# Side-chain swaps in a nanobody against ribosomal protein bL21

The target is large ribosomal subunit protein bL21 from the Microgenomates group.

Target sequence: MKYAVMAISGSQYLVEESKQYTVDRLKAKEGDKLNSNQVLLIVDDKSVKIGQPLVKDAKIEYKVIKHYKGKKLRVFTYKAKSRYRRRIGFRPYLTDIQILKISTATKAKK

Starting nanobody, numbered sequentially along the chain: QVQLVESGGGLVQPGGSLRLSCAASGSNVRTLNMGWYRQAPGKQRELVAHIELGGSTNYADSVKGRFTISRDNAKNTVYLQMNSLKPEDTAVYYCNELYVYLSGPPGKVSGIGYSWGQGTQVTVSS

Predicted complex (target, then binder):
């Protein structure tokens, strides 16, 4: 089993090849295929590679599936003396991505 | 953060058996893998066995068929059953754990941790 931790859109995600994840909105266009070197960890059946802070020569290829606004969220603030709570609403901007490939530069090459 | 507590080491005769245990404690973490390494005097630390989140195992060639790694997910504990022990198995055995802190939606994490135990001595001698 191969998986990695990648940094994307200001957060970290534990990801596997072929799976989809919802992240904070990315600038890339729907359908774009991108590579990221923001790889903090790669694990496969034969090795564990932990970044310091990044795994050397690692990359993750992913595809941008869609951009959208998420479900409306209600956020409460609590004030003990004057008001029990206050309701605040917002909708996060989100991007779904699909992980295509997790790789390191193995190196037969220079 | 995760602490690892090892037990089960000791002195044993060649051909004997020992079972090592490593209990991990911590909150709001997901274990990715756990493993056993060993370091004999004058040698570098080497992988003995590890077990991944999905249950896949890997063994050093020198221990295949003699050692078995297993995990009890309810106790967050990994075991190393060592059979047919040889003098060359004499070493300090270290448990380790690779883990992440879970945060929010599926896949999102807030950090990576990698912890080692203090080690337990295994001595195989007549």
């Amino acid at each position: 089993m191969k998986y990695a931790v990648m940094a994307i859109s200001g957060s970290q995600y534990l990801v596997e090849e072929s799976k989809q994840y919802t992240v904070d909105r990315l600038k890339a266009k729907e359908g774009d295929k991108l590579n990221s070197n923001q790889v903090l960890l790669i694990v496969d059946d034969k090795s564990v590679k932990i970044g310091q802070p990044l795994v050397k020569d690692a990359k993750i290829e992913y595809k941008v599936i869609k951009h959208y606004k998420g479900k409306k969220l209600r956020v409460f603030t609590y004030k003990a003396k004057s008001r029990y709570r206050r309701r605040i609403g917002f909708r996060p901007y989100l991007t779904d991505i699909q992980i295509l490939k997790i790789s390191t530069a193995t190196k037969a090459k220079k | 953060q995760v602490q690892l507590v090892e037990s089960g080491g000791g002195l044993v005769q060649p051909g004997g058996s020992l079972r090592l245990s490593c209990a991990a404690s911590g909150s709001n973490v997901r274990t990715l893998n756990m493993g056993w390494y060993r370091q004999a005097p004058g040698k570098q630390r080497e992988l003995v066995a590890h077990i991944e989140l999905g249950g896949s195992t890997n063994y050093a060639d020198s221990v295949k068929g003699r050692f078995t790694i297993s995990r009890d997910n309810a106790k967050n504990t990994v075991y190393l059953q060592m059979n047919s022990l040889k003098p060359e198995d004499t070493a300090v055995y270290y448990c380790n754990e690779l883990y992440v802190y879970l945060s929010g939606p599926p896949g999102k994490v807030s950090g990576i941790g990698y912890s080692w135990g203090q080690g337990t001595q295994v001595t195989v001698s007549s």

Every structure and binding outcome described here is a computational prediction, not a measurement.

## 1. L32I/V109R

Binder L32, in CDR1, touches target Y3 and L14 and hydrogen-bonds to Y3 through its backbone. Binder V109, in CDR3, pairs backbone to backbone with target Q12. Predicted binding shows a large loss relative to the starting design, which remains the incumbent. The mutant cannot be placed reliably, so contacts offer no explanation.

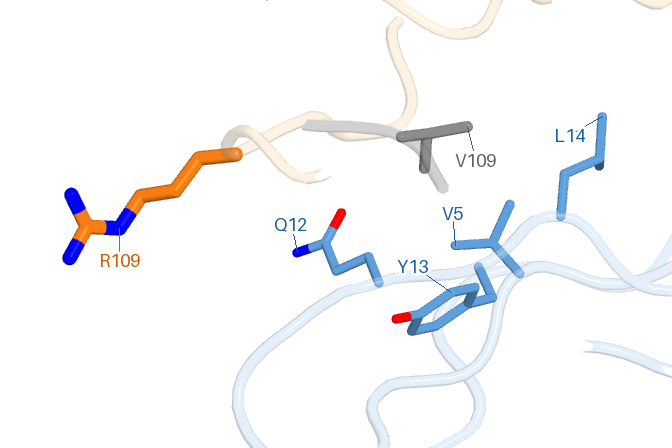
V109R overlaid on the earlier pose near target V5, Q12, Y13 and L14, with the old side chain gray, the new one orange and target residues blue. These views use one predicted model apiece and draw its polar contacts as dashes; the discussion ignores those that don't recur across predictions.

## 2. L32V/E52T

Binder L32 rests against target Y3 and L14, while E52, in CDR2, lies near the like-charged target D45. Following these swaps, the modelled complex shows impaired binding. Neither new residue holds a contact, and the binder shifts. Losing the leucine's packing may outweigh any relief from charge repulsion.

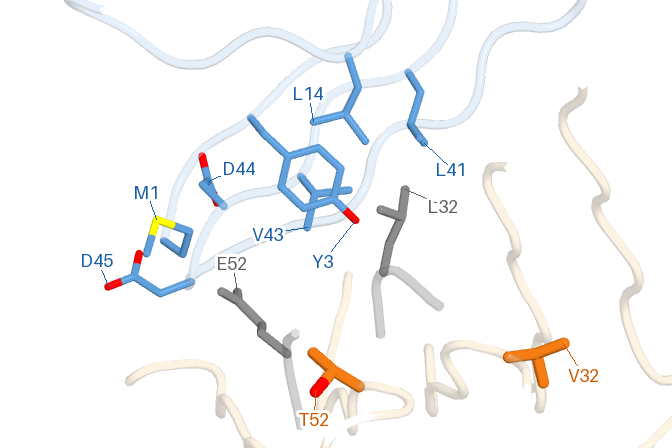
E52T and L32V with target Y3, L14, V43 and D45.

## 3. V109L/Y114P

Both swaps fall in CDR3, where V109 meets target Q12 and Y114 meets target I50. The mutant shows sharply reduced predicted binding. No dependable arrangement emerges; proline may distort the loop, but its effect is not isolated.

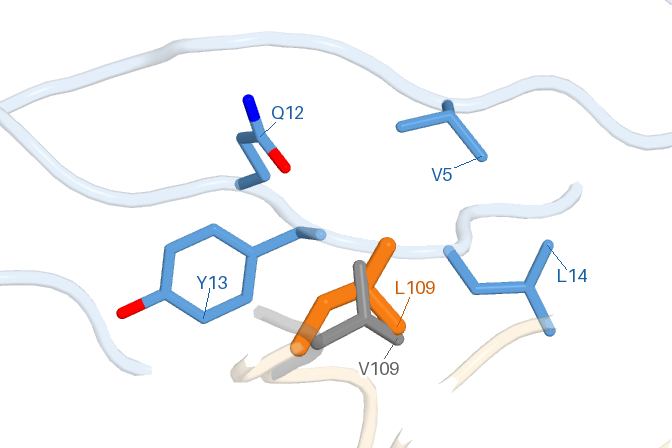
V109L beside target V5, Q12, Y13 and L14.

## 4. V109P/Y114F

The same binder residues, touching target Q12 and I50, now become proline and phenylalanine. The effect on computed binding is strongly detrimental. The binding mode is uncertain, although proline lacks an amide hydrogen and could disrupt backbone pairing with target Q12.

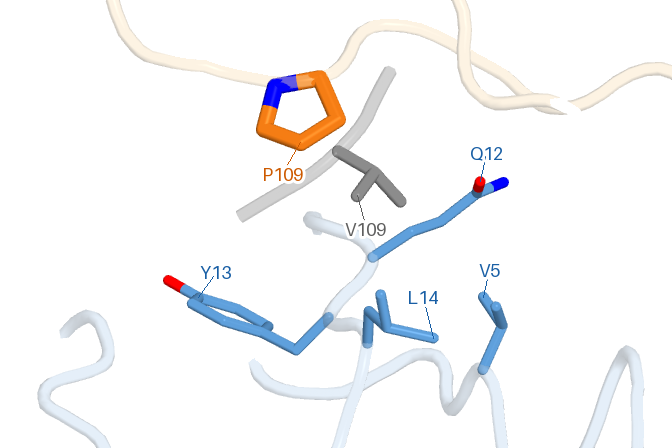
V109P overlaid on the earlier pose near target V5, Q12, Y13 and L14.

## 5. R30S/V109L

Binder R30, in CDR1, only grazes target L14, and V109 pairs with target Q12. The model indicates that these swaps weaken the interface. Binder L109 keeps the pairing and adds target V5 and Y13, but S30 has no lasting contact and binder I112 leaves target L40. Leucine's shape may unsettle neighbouring packing, or the arginine may matter more than it appears.

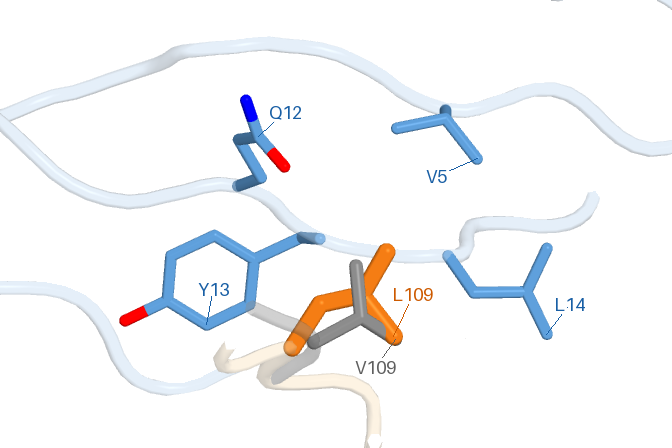
V109L among target V5, Q12, Y13 and L14.

## 6. L32M/L98V

Binder L32 contacts target Y3 and L14, and L98, in CDR3, lies against target L41 and I50. Applied to the incumbent, the pair is predicted to disfavor binding heavily. No reliable complex results. Both replacements are hydrophobic, which suggests that shape matters at one or both sites.

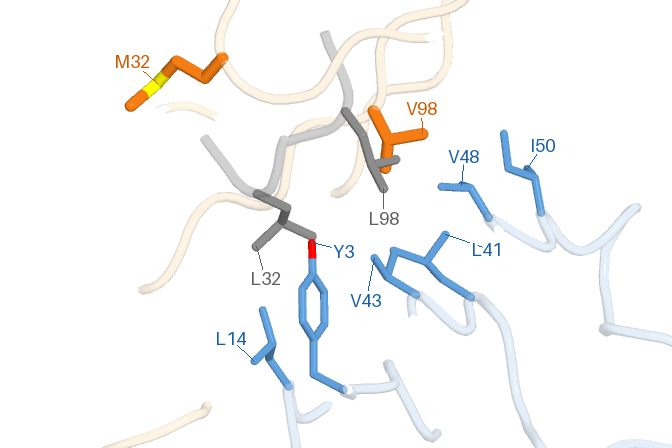
L98V and L32M with target Y3, L14, L41 and I50.

## 7. S56H/V109H

Histidines replace binder S56, which brushes target D45 from CDR2, and V109, the partner of target Q12. For predicted binding, the result is a large loss against the incumbent. The mutant's placement is too uncertain to reveal a cause.

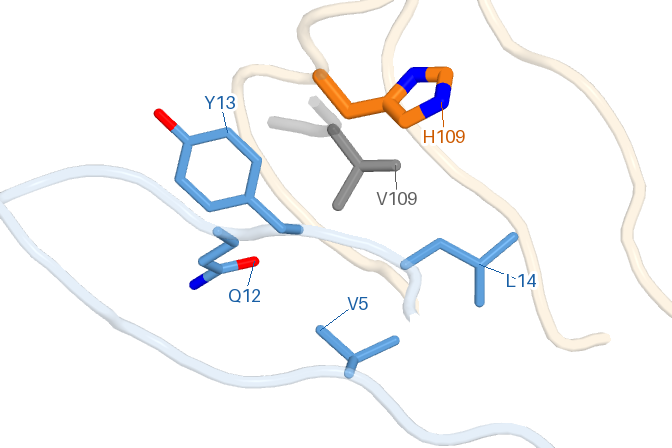
V109H near target V5, Q12, Y13 and L14.

## 8. E52Y/V109I

Binder E52 faces the acidic target D45, and V109 sits against target Q12. Following these swaps, the complex shows greatly improved predicted binding, and the mutant becomes the incumbent.

Binder Y52 spreads over target D45, K46, S47 and V48 and hydrogen-bonds to the K46 backbone. Binder I109 preserves the Q12 pairing and reaches target V5. Nearby, binder L32 trades target Y3 for V43, while binder L53 takes up Y3. Replacing repulsion with broad packing probably helps, as may the extra hydrophobic reach of isoleucine, but the two contributions cannot be separated here.

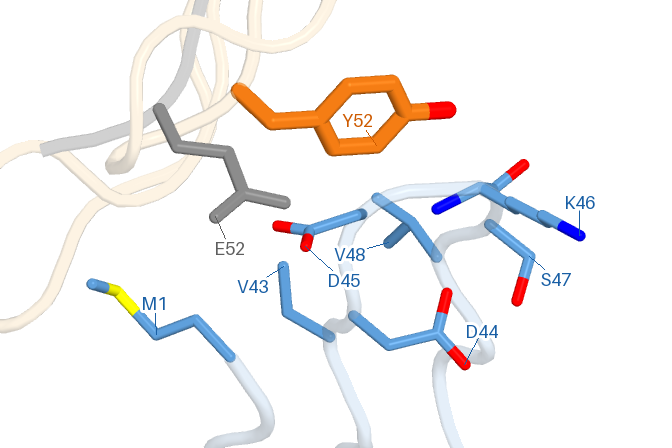
E52Y with target D45, K46, S47 and V48.

## 9. T31S/N33R/L53V/P105R

Binder N33 (CDR1) touches target V48, and L53 (CDR2) touches target Y3. Binder T31 (CDR1) and P105 (CDR3) have no stable partners. The mutant shows improved predicted binding, and all four swaps carry forward.

Binder R105 forms a salt bridge with target D24, hydrogen-bonds to Y13 and lies along T22. Contacts at the other swapped positions are unchanged. A long cationic side chain reaching an acidic site is a plausible explanation, though it is not tested alone.

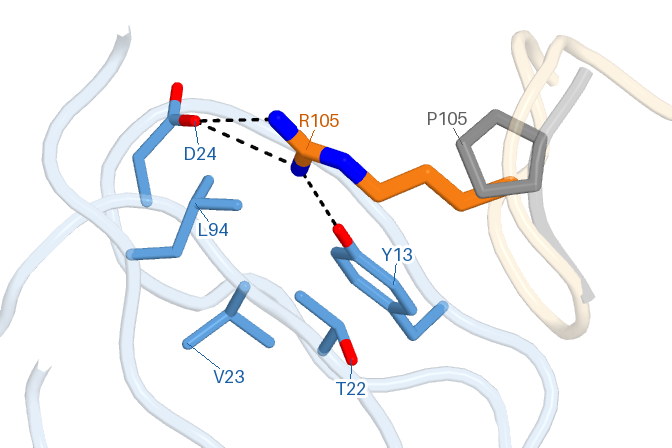
P105R with target Y13, T22 and D24.

## 10. V53E/V100F/G107R/I109L

Binder V53 contacts target Y3. In CDR3, V100 skims target V5 and L14, G107 pairs with the target L14 backbone, and I109 engages target V5 and Q12. The predicted effect on binding is severely detrimental. Without a trustworthy placement, crowding from the larger CDR3 side chains is only a conjecture.

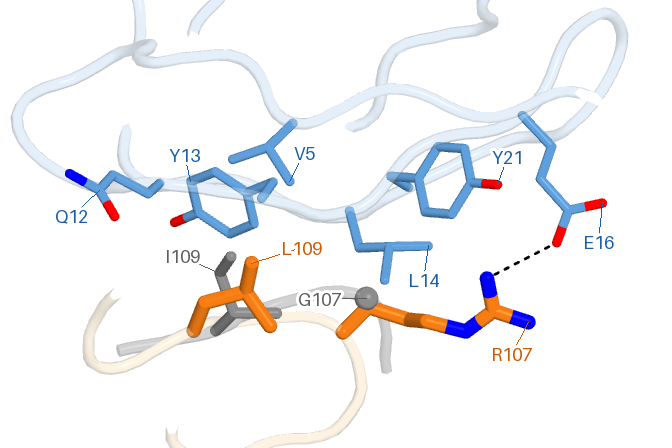
G107R and I109L near target V5, Q12, L14 and Y21.

## 11. R30I/Y52N

In the incumbent, binder R30 hydrogen-bonds to target Y3, touches L14 and forms a salt bridge with E16. Binder Y52 covers target D45 through V48. According to the model, these swaps weaken the interface. Binder I30 loses contact, and N52 offers only a hydrogen bond to the target D44 backbone. That bond probably cannot repay the lost packing and charge pairing.

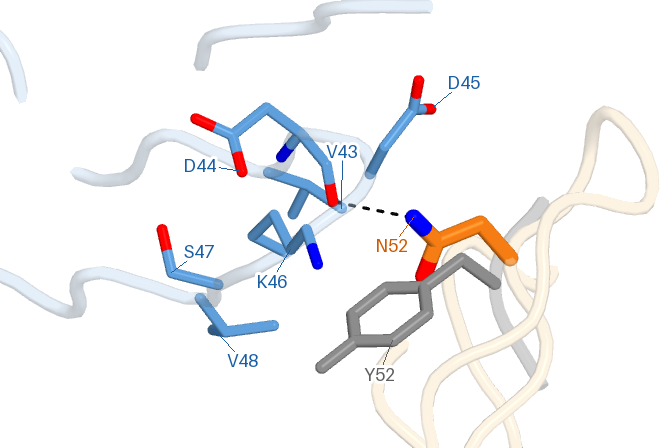
Y52N beside target D44, D45, K46, S47 and V48.

## 12. G107Y/I109T

Binder G107 and I109 make backbone hydrogen bonds with target L14 and Q12, and I109 also touches target V5. Applied to the incumbent, the swaps strongly disfavor predicted binding. Both bonds survive and binder Y107 reaches target Y21, but T109 exchanges target V5 for L14. The binder shifts, and its R30 loses the bond to target Y3. Added bulk or polarity along this strand may displace the wider interface.

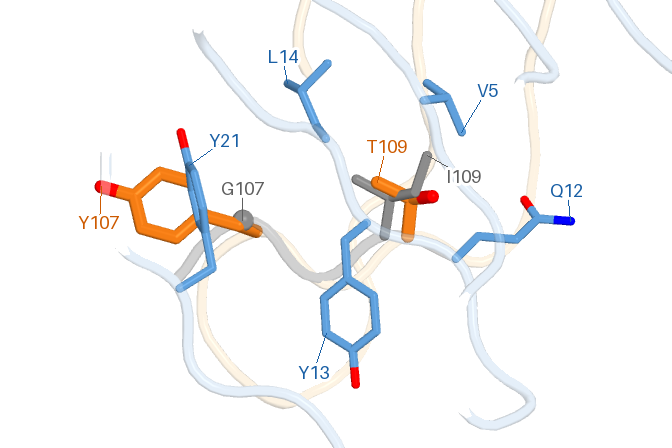
I109T and G107Y with target V5, Q12, L14 and Y21.

## 13. V53L/L98R/P106R/G107P

Binder V53 touches target Y3, and L98 now touches target V48. Binder P106 lightly meets target Y13 and Y21, while G107 pairs with target L14. Computed binding shows a large loss relative to the incumbent.

Binder P107 retains the pairing, L53 stays on Y3 and R106 finds no partner. Binder R98 lies against target I50, while R30 and R105 lose their hydrogen bonds to target Y3 and Y13. Charge on a hydrophobic patch and altered loop geometry are both possible causes.

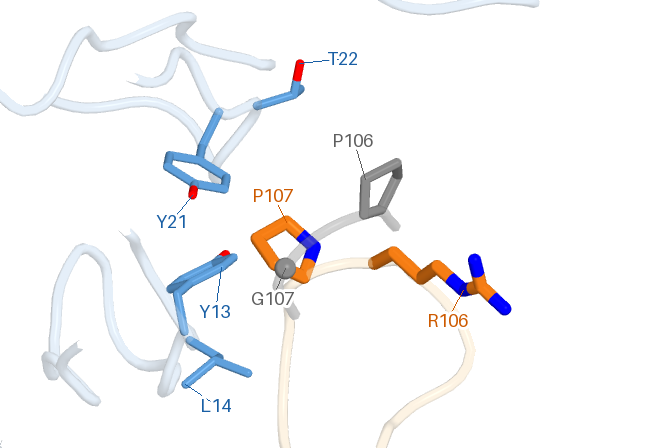
G107P and P106R near target Y13, L14, Y21 and T22.

## 14. L32F/R105L

Binder L32 contacts target L14 and V43, and R105 engages target Y13, T22 and D24. Following the swaps, modelled binding is badly impaired. No clear binding mode remains. Leucine cannot form the salt bridge, and phenylalanine may fit poorly at position 32.

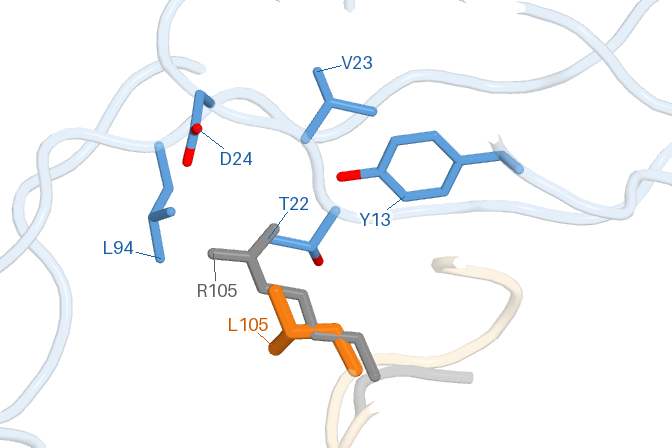
R105L with target Y13, T22 and D24.

## 15. Y52N/R105G

Binder Y52 lies across the target loop around K46, and R105 pairs with target D24. The mutant shows reduced predicted binding. Binder N52 hydrogen-bonds to target D45 but lacks tyrosine's broad coverage, and G105 makes no stable contact. Shortening both side chains likely removes useful interactions at two separate sites.

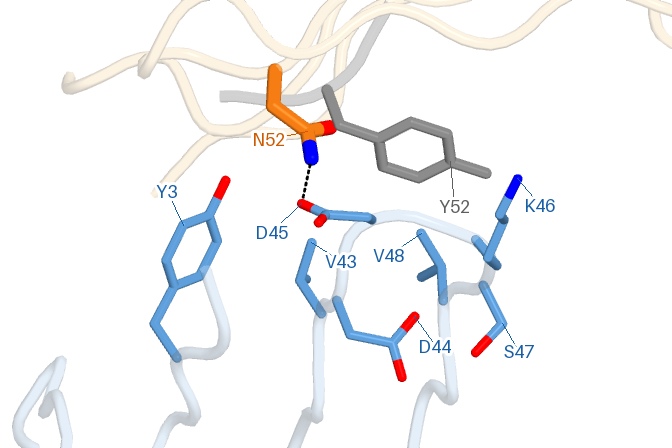
Y52N near target D45, K46, S47 and V48.

## 16. G107P/K108R

Binder G107 bonds to the target L14 backbone, and its neighbour K108 leans on target Y13. The effect on predicted binding is highly detrimental. The mutant has no well-defined placement; proline may restrict a backbone conformation that glycine adopts easily.

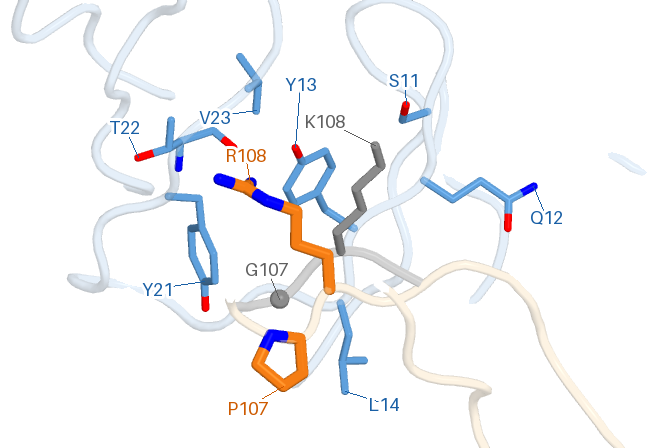
K108R and G107P overlaid on the earlier pose near target S11, Y13, L14 and Y21.

## 17. K108R/I109V

Binder K108 touches target Y13, and I109 touches target V5 and Q12. The model says these swaps leave binding about the same, so the incumbent stays. Binder R108 adds a hydrogen bond to target S11, while V109 keeps its Q12 pairing and trades target V5 for Y13. These conservative changes may be individually neutral or may offset each other. Tolerance of R108 here points toward proline as the main problem in mutant 16.

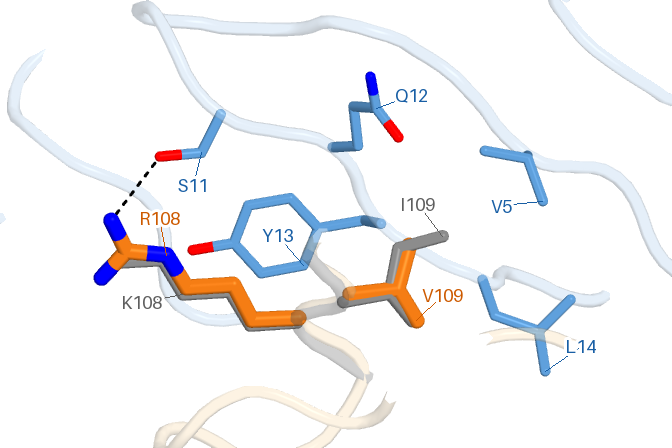
I109V and K108R with target V5, S11, Q12 and Y13.

## 18. R105M/P106Y

Binder R105 holds target Y13, T22 and D24, whereas P106 only brushes target Y13 and Y21. Applied to the incumbent, the pair is expected to disfavor binding strongly. Binder M105 merely grazes target L73, and Y106 settles against target T22 and L94. Binder K108 takes over the D24 salt bridge, but R30 loses its bond to target Y3 and L32 leaves target V43. The new contacts apparently fail to compensate for those lost at position 105 and in CDR1.

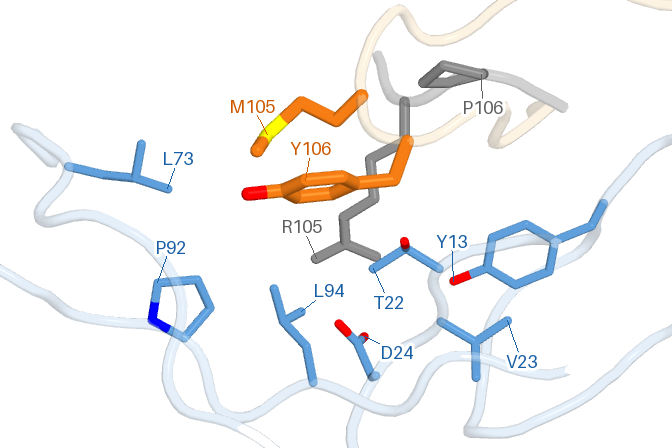
R105M and P106Y with target Y13, T22, D24, L73 and L94.

## 19. Y52L/G54F

In CDR2, binder Y52 covers target D45 through V48, while G54 scarcely reaches target M1 and D45. Predicted binding shows a gain over the incumbent, and both swaps are kept.

Binder L52 retains target K46 and S47 but gives up the hydrogen bond. Binder F54 lies against target M1, K2, Y3 and D44, and binder L32, V53 and L98 pick up target L41, V43 and I50, respectively. The new ring probably fills space beside the target's N-terminus, perhaps helped by the smaller residue at 52.

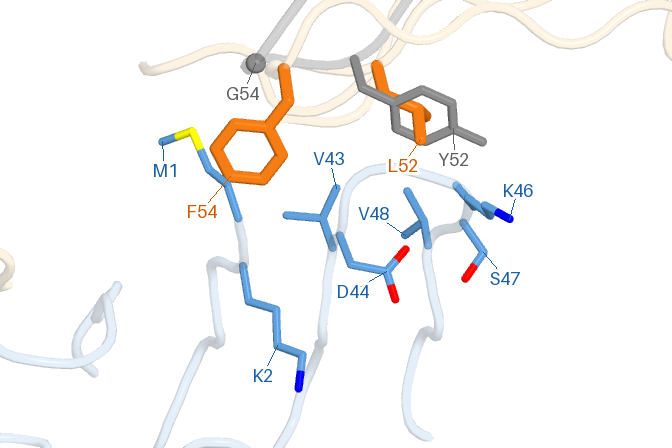
Y52L and G54F with target M1, K2, D44, K46 and S47.

## Final design and target preferences

Mutant 19 is the best design overall, with far better predicted binding than the starting nanobody. It carries T31S/N33R/E52L/L53V/G54F/P105R/V109I, and its interface is modelled with confidence.

Final sequence: QVQLVESGGGLVQPGGSLRLSCAASGSNVRSLRMGWYRQAPGKQRELVAHILVFGSTNYADSVKGRFTISRDNAKNTVYLQMNSLKPEDTAVYYCNELYVYLSGRPGKISGIGYSWGQGTQVTVSS

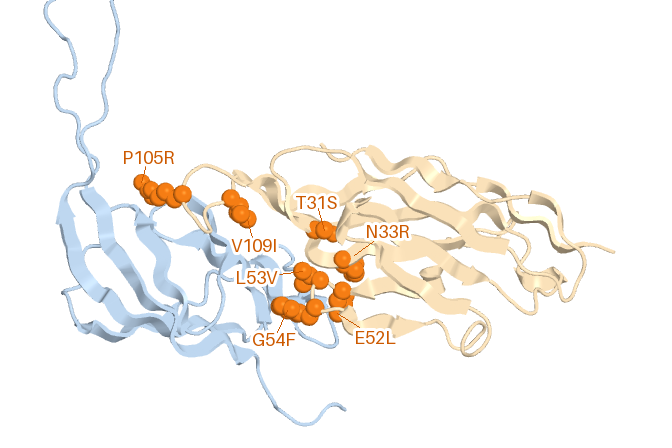
The whole final complex, with the target pale blue, the binder pale orange and side chains that differ from the start as orange spheres.

Because every mutant combines swaps, preferences at single positions are inferences. The predictions favor a CDR3 that pairs with the target backbone at Q12 and L14, using glycine at binder position 107 and a β-branched hydrophobic residue, isoleucine or valine, at 109. Lysine or arginine fits at 108, and arginine at 105 complements target D24 and Y13.

They also favor hydrophobic cover from binder L32, V53, L98 and I112 across target Y3, V5, L14, L41, V43 and I50, with binder R30 hydrogen-bonding to Y3. In CDR2, a sizeable uncharged residue at 52 suits the target loop around K46, and leucine there with phenylalanine at 54 is the best combination tried.

The predictions argue against an acid or a short polar residue at binder position 52, proline at 107 or 109, and bulky residues at 107. Every mutant that replaces binder R30, L32, L98, R105 or Y114 fares worse, as does every one with leucine or a polar residue at 109. A new local contact tends to accompany better predicted binding when the interface holds together across all three loops.